# Fitting a nanobody to a rhodanese-like domain

A surface that mixes charged and oily groups poses a chemical problem: a binder must cover the hydrocarbon while replacing the water it strips from polar atoms. The target here, a rhodanese-like domain-containing protein from Ruminococcus, offered such a surface. All structures and effects described were predicted by a model, and none was checked at the bench.

Target sequence: MSELEMISAKMLDAYRKRNDTLLIDLRSAEEYFRYHIPGARHIDYEDTEALFGLPKNKEIILYCERGASSMARAKEMAKSGYNVKSMIGGIHAYRADASH

Starting nanobody: QVQLVESGGGLVRTGGSLRLSCAASGSNSILYIYKWYRQAPGLQREWIATILINGSPSYASSVEGRFTGSRENEETVYLYLNNLEPEDTAVYYCEVITEDDYPAYWGQGTQVTVSS

Co-folded model of the target and the binder:
Amino acid sequence: MSELEMISAKMLDAYRKRNDTLLIDLRSAEEYFRYHIPGARHIDYEDTEALFGLPKNKEIILYCERGASSMARAKEMAKSGYNVKSMIGGIHAYRADASH
Amino acid sequence: QVQLVESGGGLVRTGGSLRLSCAASGSNSILYIYKWYRQAPGLQREWIATILINGSPSYASSVEGRFTGSRENEETVYLYLNNLEPEDTAVYYCEVITEDDYPAYWGQGTQVTVSS
Repeated sequence: MSELEMISAKMLDAYRKRNDTLLIDLRSAEEYFRYHIPGARHIDYEDTEALFGLPKNKEIILYCERGASSMARAKEMAKSGYNVKSMIGGIHAYRADASH
Repeated sequence: QVQLVESGGGLVRTGGSLRLSCAASGSNSILYIYKWYRQAPGLQREWIATILINGSPSYASSVEGRFTGSRENEETVYLYLNNLEPEDTAVYYCEVITEDDYPAYWGQGTQVTVSS
């Protein structure tokens, strides 16, 4: 039985380049279109039905601005059998990482 | 690989209705989720509706109750726009999340113009 899995901003680039991974930006569409992590697809945080419409045979990585919203949604998806991770510190941490 | 074509836009008066269509082609993958966005002049794109593989729709609060999404088949979805207001004037785009395609693919969009 798997609980919530977390990944760091430093590790995200290795995960998002894998072919079996979906990277999901949960922020508003406005925030997403202004800037998002390369390869991310947009699903608004409030569109929970879209999250549960994603394929279960993919690894799903969620992020938001600072990590709290994505952790909450990842917990819900993990309970439903999704292979899901949440990025610690959200896009804020990703952009602050010296390697980005 | 997937190509998307939006259609059905036009000029209508306040209170009018339109039906938008999104046609997908060229994909060998499952077409999991269709999404509708719109972009008004000078603004960023805004999410407005989602249509799941089983046809179930969901909506942004700004359009809930006025817009209705449906899925005709695997390659075609509709968005019905009712009780249109000038604030609904925008280019409307669809997007699809597929099993294998990672980058978002966008069509040219379809213009909706709502006059007073």

Numbering runs sequentially along each chain rather than by an antibody scheme, and mutations always refer to the binder. The nanobody, our initial lead, met the target through its framework and all three CDR loops.

## Round 1: I33T, L52T, E99R

Binder Ile33 in CDR1 lay against target Ala50 and Leu54, and Leu52 in CDR2 against target Glu49. In CDR3, Glu99 hydrogen-bonded through its backbone to target Lys58. Predicted affinity fell sharply. The model could not place the variant reliably, so no contacts explained the loss, though a small polar threonine may have suited the oily patch opposite position 33 poorly.

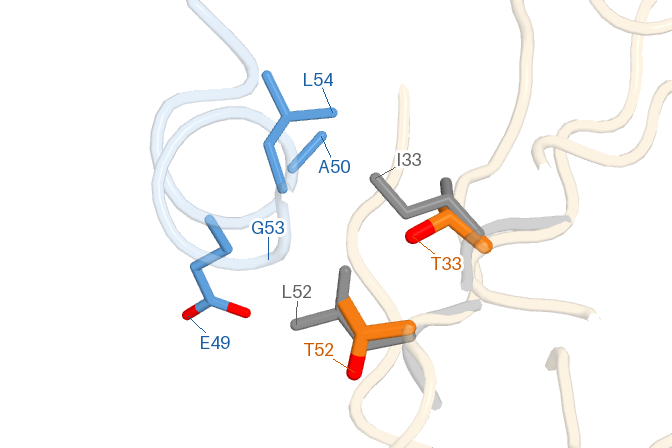
I33T and L52T overlaid on the earlier pose near target Glu49, Ala50 and Leu54, with old side chains gray, new ones orange and target residues blue. In every panel, a dashed line is a polar contact in that particular model; the text counts only contacts that most of the models share.

## Round 2: S56R, P57A, Y102W

In CDR2, Ser56 had no steady partner and Pro57 grazed target Glu49. The backbone of CDR3's Tyr102 bonded to target Arg41. The mutations were predicted to improve binding, and this variant became the current lead. Arg56 formed a salt bridge with Glu49, while Trp102 kept the backbone bond and settled against target Leu22 and Arg41. Charge pairing and the broader ring could both have helped.

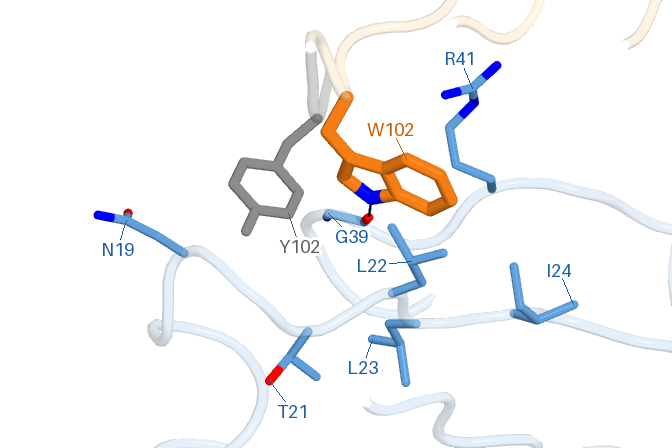
Y102W beside target Leu22, Leu23, Ile24 and Arg41.

## Round 3: I33L, D101G, P103E

Binder Ile33 now rested on target Ala50, while Asp101 and Pro103 in CDR3 only brushed target Arg41. Computed binding went up, and all three mutations were kept. Leu33 still met Ala50, Gly101 had no steady partner, and Glu103 remained marginal. Binder Tyr32 gained a hydrogen bond to the backbone of target Gly53, but other contacts disappeared, leaving the gain without a clear explanation.

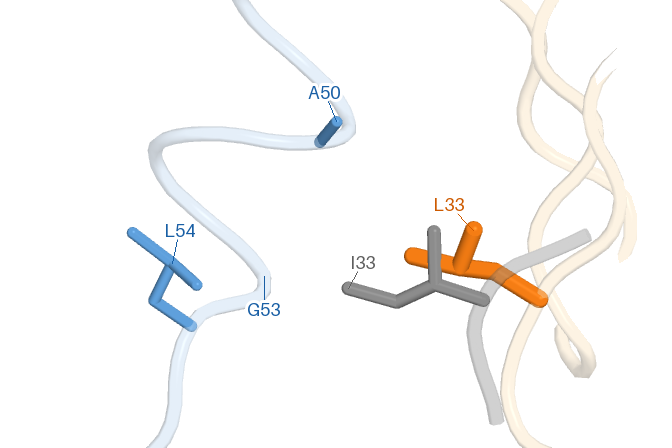
I33L near target Ala50, Gly53 and Leu54.

## Round 4: N28I, I30N, Y32F

In CDR1, Asn28 and Ile30 made no lasting contact, whereas Tyr32 leaned on and bonded to target Gly53. The set was computed to be favorable and became the current lead. Binder Ile28 and Asn30 stayed unengaged, but Phe32 lay against target Leu54 and Pro55, nonpolar partners that plausibly suited a ring without a hydroxyl. CDR3 also engaged target Lys58, regaining Glu99's backbone bond and adding a salt bridge from Asp100.

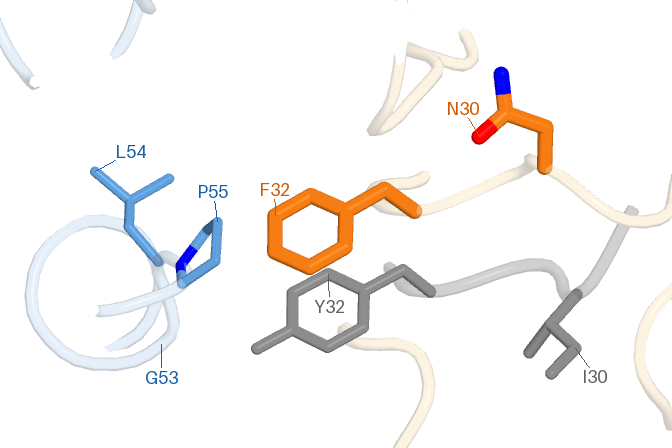
Y32F and I30N with target Gly53, Leu54 and Pro55.

## Round 5: F32I, R56E, I97V

Binder Phe32 covered target Leu54 and Pro55, Arg56 paired with target Glu49, and Ile97 in CDR3 rested on target Arg41. Predicted affinity fell, so the current lead stayed. Ile32 merely skimmed Gly53, Val97 lost steady contact, and Glu56 put one negative charge beside another. Repulsion and reduced packing were both likely contributors.

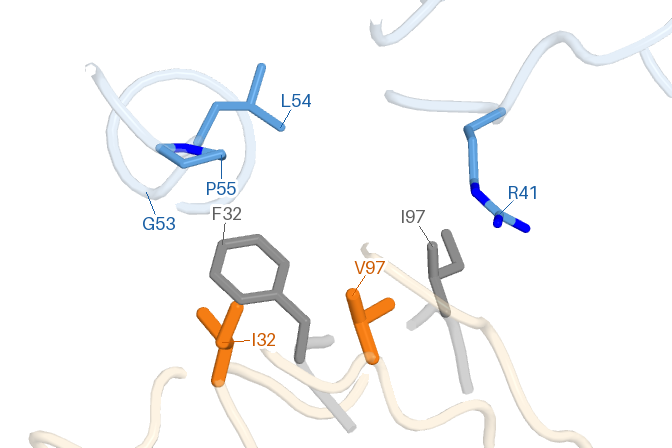
F32I and I97V with target Arg41, Gly53, Leu54 and Pro55.

## Round 6: F32E, E99D, E103R

Binder Phe32 and Glu99 both touched target Pro55, Phe32 also reaching Leu54 and Glu99 bonding to Lys58. Glu103 sat at the fringe of target Arg41. By the model, this variant was less likely to bind. Glu32 hardly reached Gly53, Asp99 came away, and Arg103 stayed peripheral. A carboxylate was probably a poor substitute for a ring beside nonpolar residues.

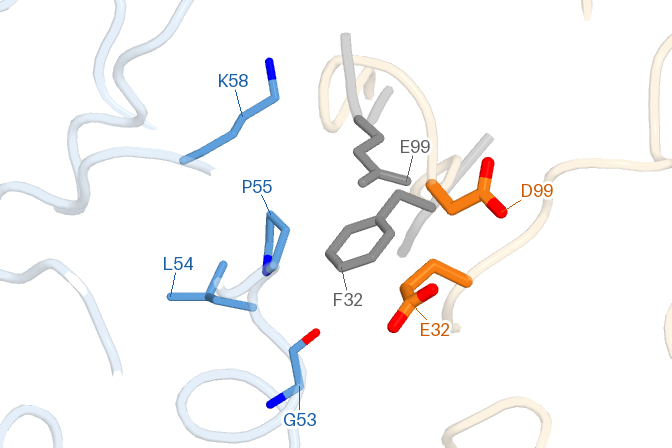
F32E and E99D near target Leu54, Pro55 and Lys58.

## Round 7: L33I, T50V, E99A

Binder Leu33 only grazed target Ile43, Thr50 in CDR2 hydrogen-bonded to target Asp47, and Glu99 met Pro55 and Lys58. Computed binding dropped steeply, and no dependable pose emerged. Valine matches threonine's shape but lacks its hydroxyl, so leaving Asp47 short of a partner was one plausible cause.

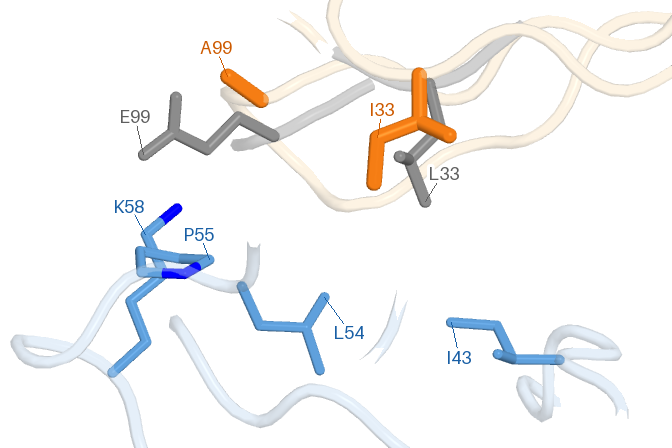
E99A and L33I overlaid on the earlier pose, with target Ile43, Pro55 and Lys58.

## Round 8: K35S, A57G, S58A

Binder Lys35 in CDR1 bonded to the backbone of target His42. In CDR2, Ala57 brushed target Glu49, while Ser58 touched it and bonded to Asp47. The trio was computed to be strongly unfavorable, and its placement was uncertain. Serine lacks lysine's reach and alanine has no hydroxyl, so two polar anchors may have gone at once.

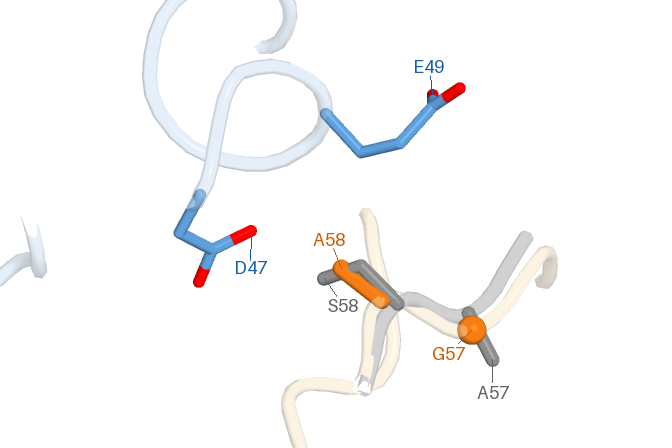
S58A and A57G overlaid on the earlier pose beside target Asp47 and Glu49.

## Round 9: L52A, E103F, A104S

Binder Leu52 rested on target Glu49. In CDR3, Ala104 lay against target Arg41, which Glu103 scarcely reached. Predicted affinity held about level, and the current lead was retained. Ala52 and Phe103 made only glancing contact, and Ser104 nothing steady. Binder Phe32 also slid from Leu54 and Pro55 to Gly53, suggesting some play in these contacts.

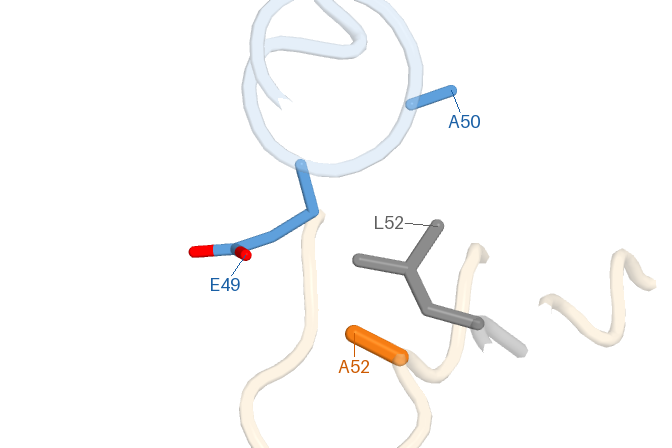
L52A beside target Glu49 and Ala50.

## Round 10: L52S, D100R, W102F

Binder Leu52 touched target Glu49, and Asp100 paired with target Lys58 while lying near the like-charged Asp20. Trp102 spread over target Leu22, Leu23, Ile24 and Arg41, bonding to Leu23's backbone. The mutations were predicted to impair binding. Ser52 barely met Glu49, and Arg100 found no stable partner. Phe102 kept much of the packing but lacked the ring NH to bond with Leu23. These losses may have added up.

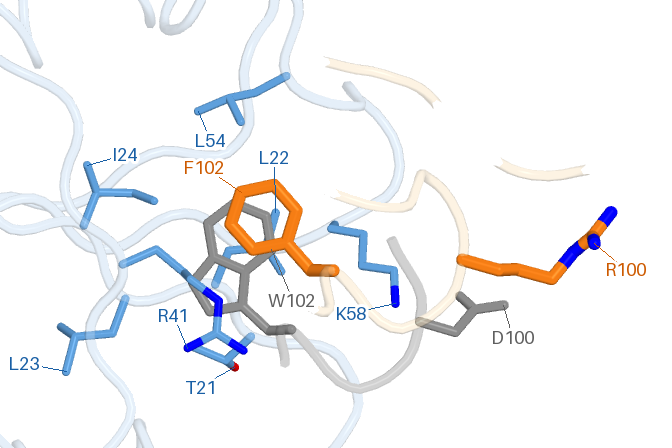
W102F and D100R with target Leu22, Leu23, Ile24, Arg41 and Lys58.

## Round 11: L52T, E99R, A104S

Binder Leu52 contacted target Glu49, Glu99 met Pro55 and Lys58, and Ala104 touched Arg41. Computed binding was essentially unchanged, and the current lead stood. Thr52 still lay against Glu49, Arg99 disengaged, and Ser104 grazed Arg41. Because L52T and E99R were tolerated here, suspicion for round 1 shifted toward I33T, although the backgrounds differed.

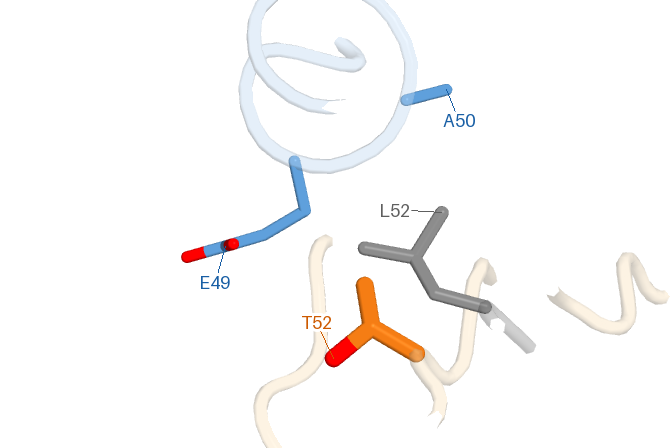
L52T next to target Glu49 and Ala50.

## Round 12: F32W, A57L, E103I

Binder Phe32 lay on target Leu54 and Pro55, while Ala57 and Glu103 just brushed target Glu49 and Arg41, respectively. The variant was about as likely to bind, by the model, and was not adopted. Trp32 covered target Ala50, Gly53 and Leu54 and bonded to Gly53's backbone, while Leu57 and Ile103 stayed marginal. The larger ring may have offset CDR3's lost bonds to Lys58 and Leu23.

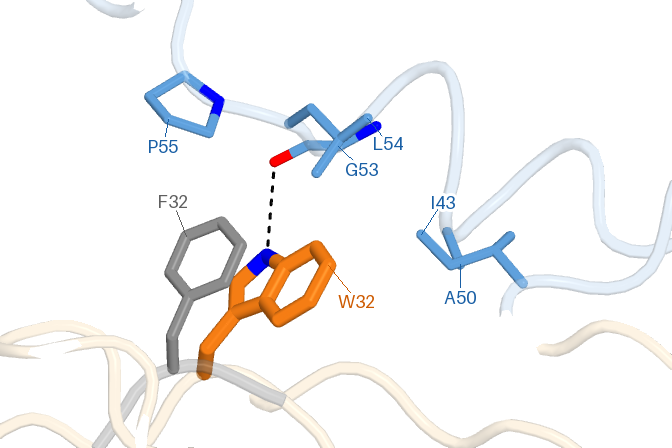
F32W with target Ala50, Gly53, Leu54 and Pro55.

## Round 13: K35F, D100V, E103L

Binder Lys35 bonded to target His42's backbone, Asp100 paired with target Lys58, and Glu103 skirted Arg41. Predicted affinity plunged, and the model found no trustworthy arrangement. Round 12 had tolerated both a nonpolar residue at 103 and loss of the Lys58 bridge. That pointed tentatively to Phe35, whose bulky ring could not supply lysine's hydrogen bond.

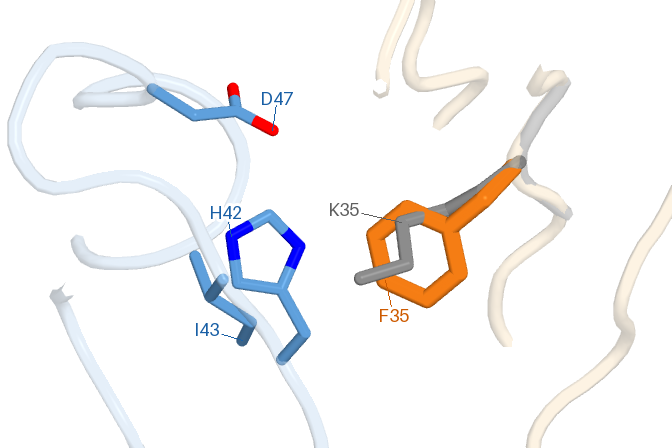
K35F overlaid on the earlier pose near target His42, Ile43 and Asp47.

## Round 14: L33F, L52F, E99D

Binder Leu33 skimmed target Ile43, Leu52 met Glu49, and Glu99 engaged Pro55 and Lys58. Computed binding went down. Binder Phe52 touched both target Glu49 and Ala50, but binder Phe33 gained little and Asp99 barely reached Lys58. Binder Ser58 lost its contact with Glu49, and Asp100 its salt bridge. The added bulk may have displaced neighbors.

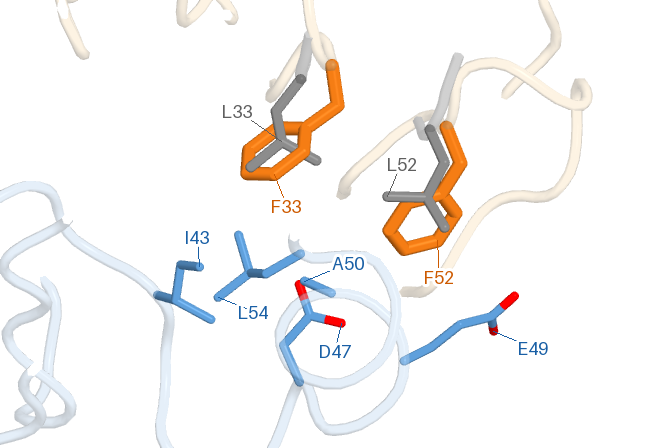
L52F and L33F with target Ile43, Glu49, Ala50 and Leu54.

## Round 15: F32I, T50Q, A104P

Binder Phe32 covered target Leu54 and Pro55, Thr50 bonded to Asp47, and Ala104 rested on Arg41. The combination was predicted to impair binding severely, and no reliable complex resulted. Glutamine may have been too long to replace threonine's bond, though the lost ring or proline's backbone constraint could also have mattered.

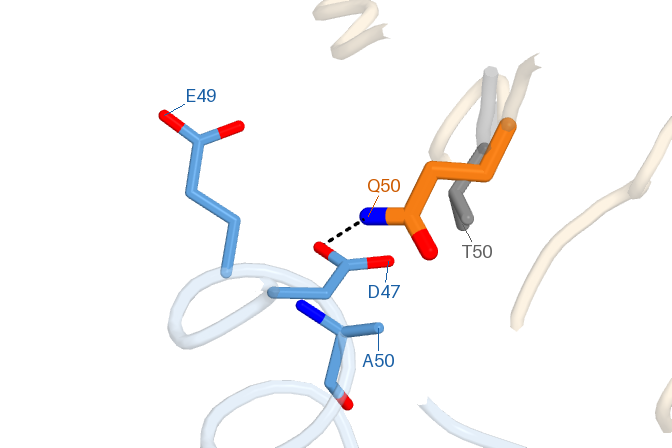
T50Q near target Asp47, Glu49 and Ala50.

## Round 16: L33K, S58V, E99F

Binder Leu33 brushed target Ile43, binder Ser58 bonded to Asp47 and touched Glu49, and Glu99 met target Pro55 and Lys58. The model judged this variant far less likely to bind and could not position it with confidence. Possible causes included a charge placed among nonpolar residues and, as in round 8, removal of a hydroxyl serving Asp47.

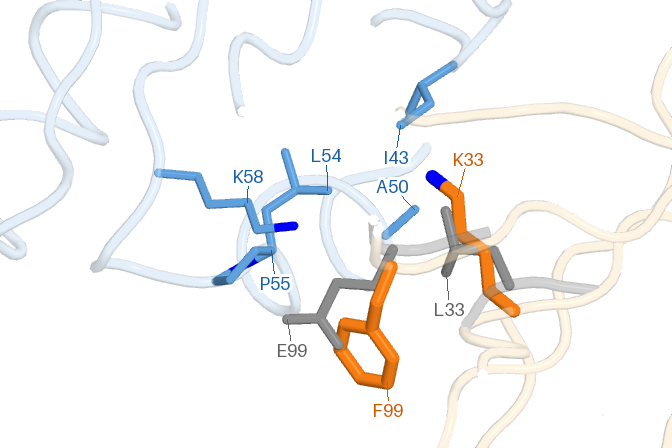
L33K and E99F overlaid on the earlier pose, with target Ile43, Leu54, Pro55 and Lys58.

## Round 17: F32Y, L52K, E99I

Binder Phe32 lay on target Leu54 and Pro55, Leu52 on Glu49, and Glu99 against Pro55 and Lys58. Predicted affinity fell heavily. Tyr32 returned to Gly53, binder Lys52 formed a salt bridge with Glu49, and Ile99 lost steady contact. CDR3 also shed contacts with Arg41, Lys58 and Leu23. Similar losses had been tolerated earlier, so the contacts did not explain a drop this large.

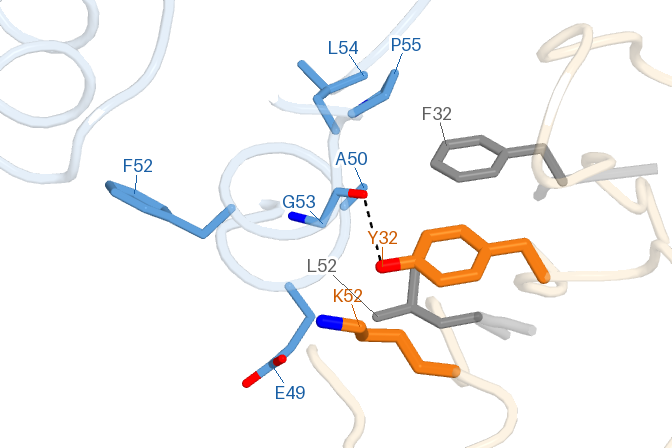
F32Y and L52K with target Glu49, Gly53, Leu54 and Pro55.

## What the predictions favored

The best design came from round 4 and carried the mutations of rounds 2, 3 and 4. Its predicted binding was far better than the starting nanobody's, with a confidently modelled interface.

Final sequence: QVQLVESGGGLVRTGGSLRLSCAASGSISNLFLYKWYRQAPGLQREWIATILINGRASYASSVEGRFTGSRENEETVYLYLNNLEPEDTAVYYCEVITEDGWEAYWGQGTQVTVSS

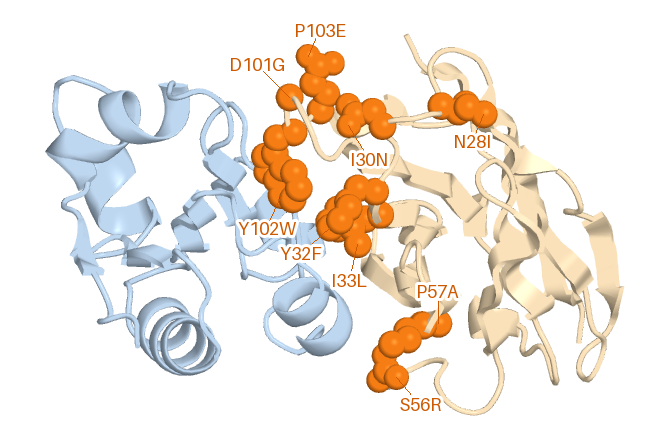
The final complex, with the target pale blue, the binder pale orange and side chains that differ from the start as orange spheres.

Since mutations always came in threes, preferences at single positions remained inferences. The predictions favored a polar center, with binder Lys35 bonding to target His42's backbone and the small hydroxyl side chains of Thr50 and Ser58 serving target Asp47. Every variant that altered one of these three lost heavily in computed binding. Nearby, binder Arg56 complemented target Glu49.

Around that center, the model favored aromatic cover: binder Trp102 against target Leu22, Leu23, Ile24 and Arg41, and phenylalanine or tryptophan at binder position 32 near target Leu54. Binder Ile97 also rested on Arg41, and Asp100 paired with target Lys58. The framework's Tyr37, Arg45 and Trp106 met target Phe33, and its Trp47 covered target His42, Asp44 and Asp47, though none was varied.

Binder positions 57 and 103 looked permissive, and 52, 99 and 104 accepted some substitutions. The predictions argued against an acid facing target Glu49, a nonaromatic residue at binder position 32, a polar one at 33 and, above all, loss of the hydrogen bonds to target Asp47 and the His42 backbone.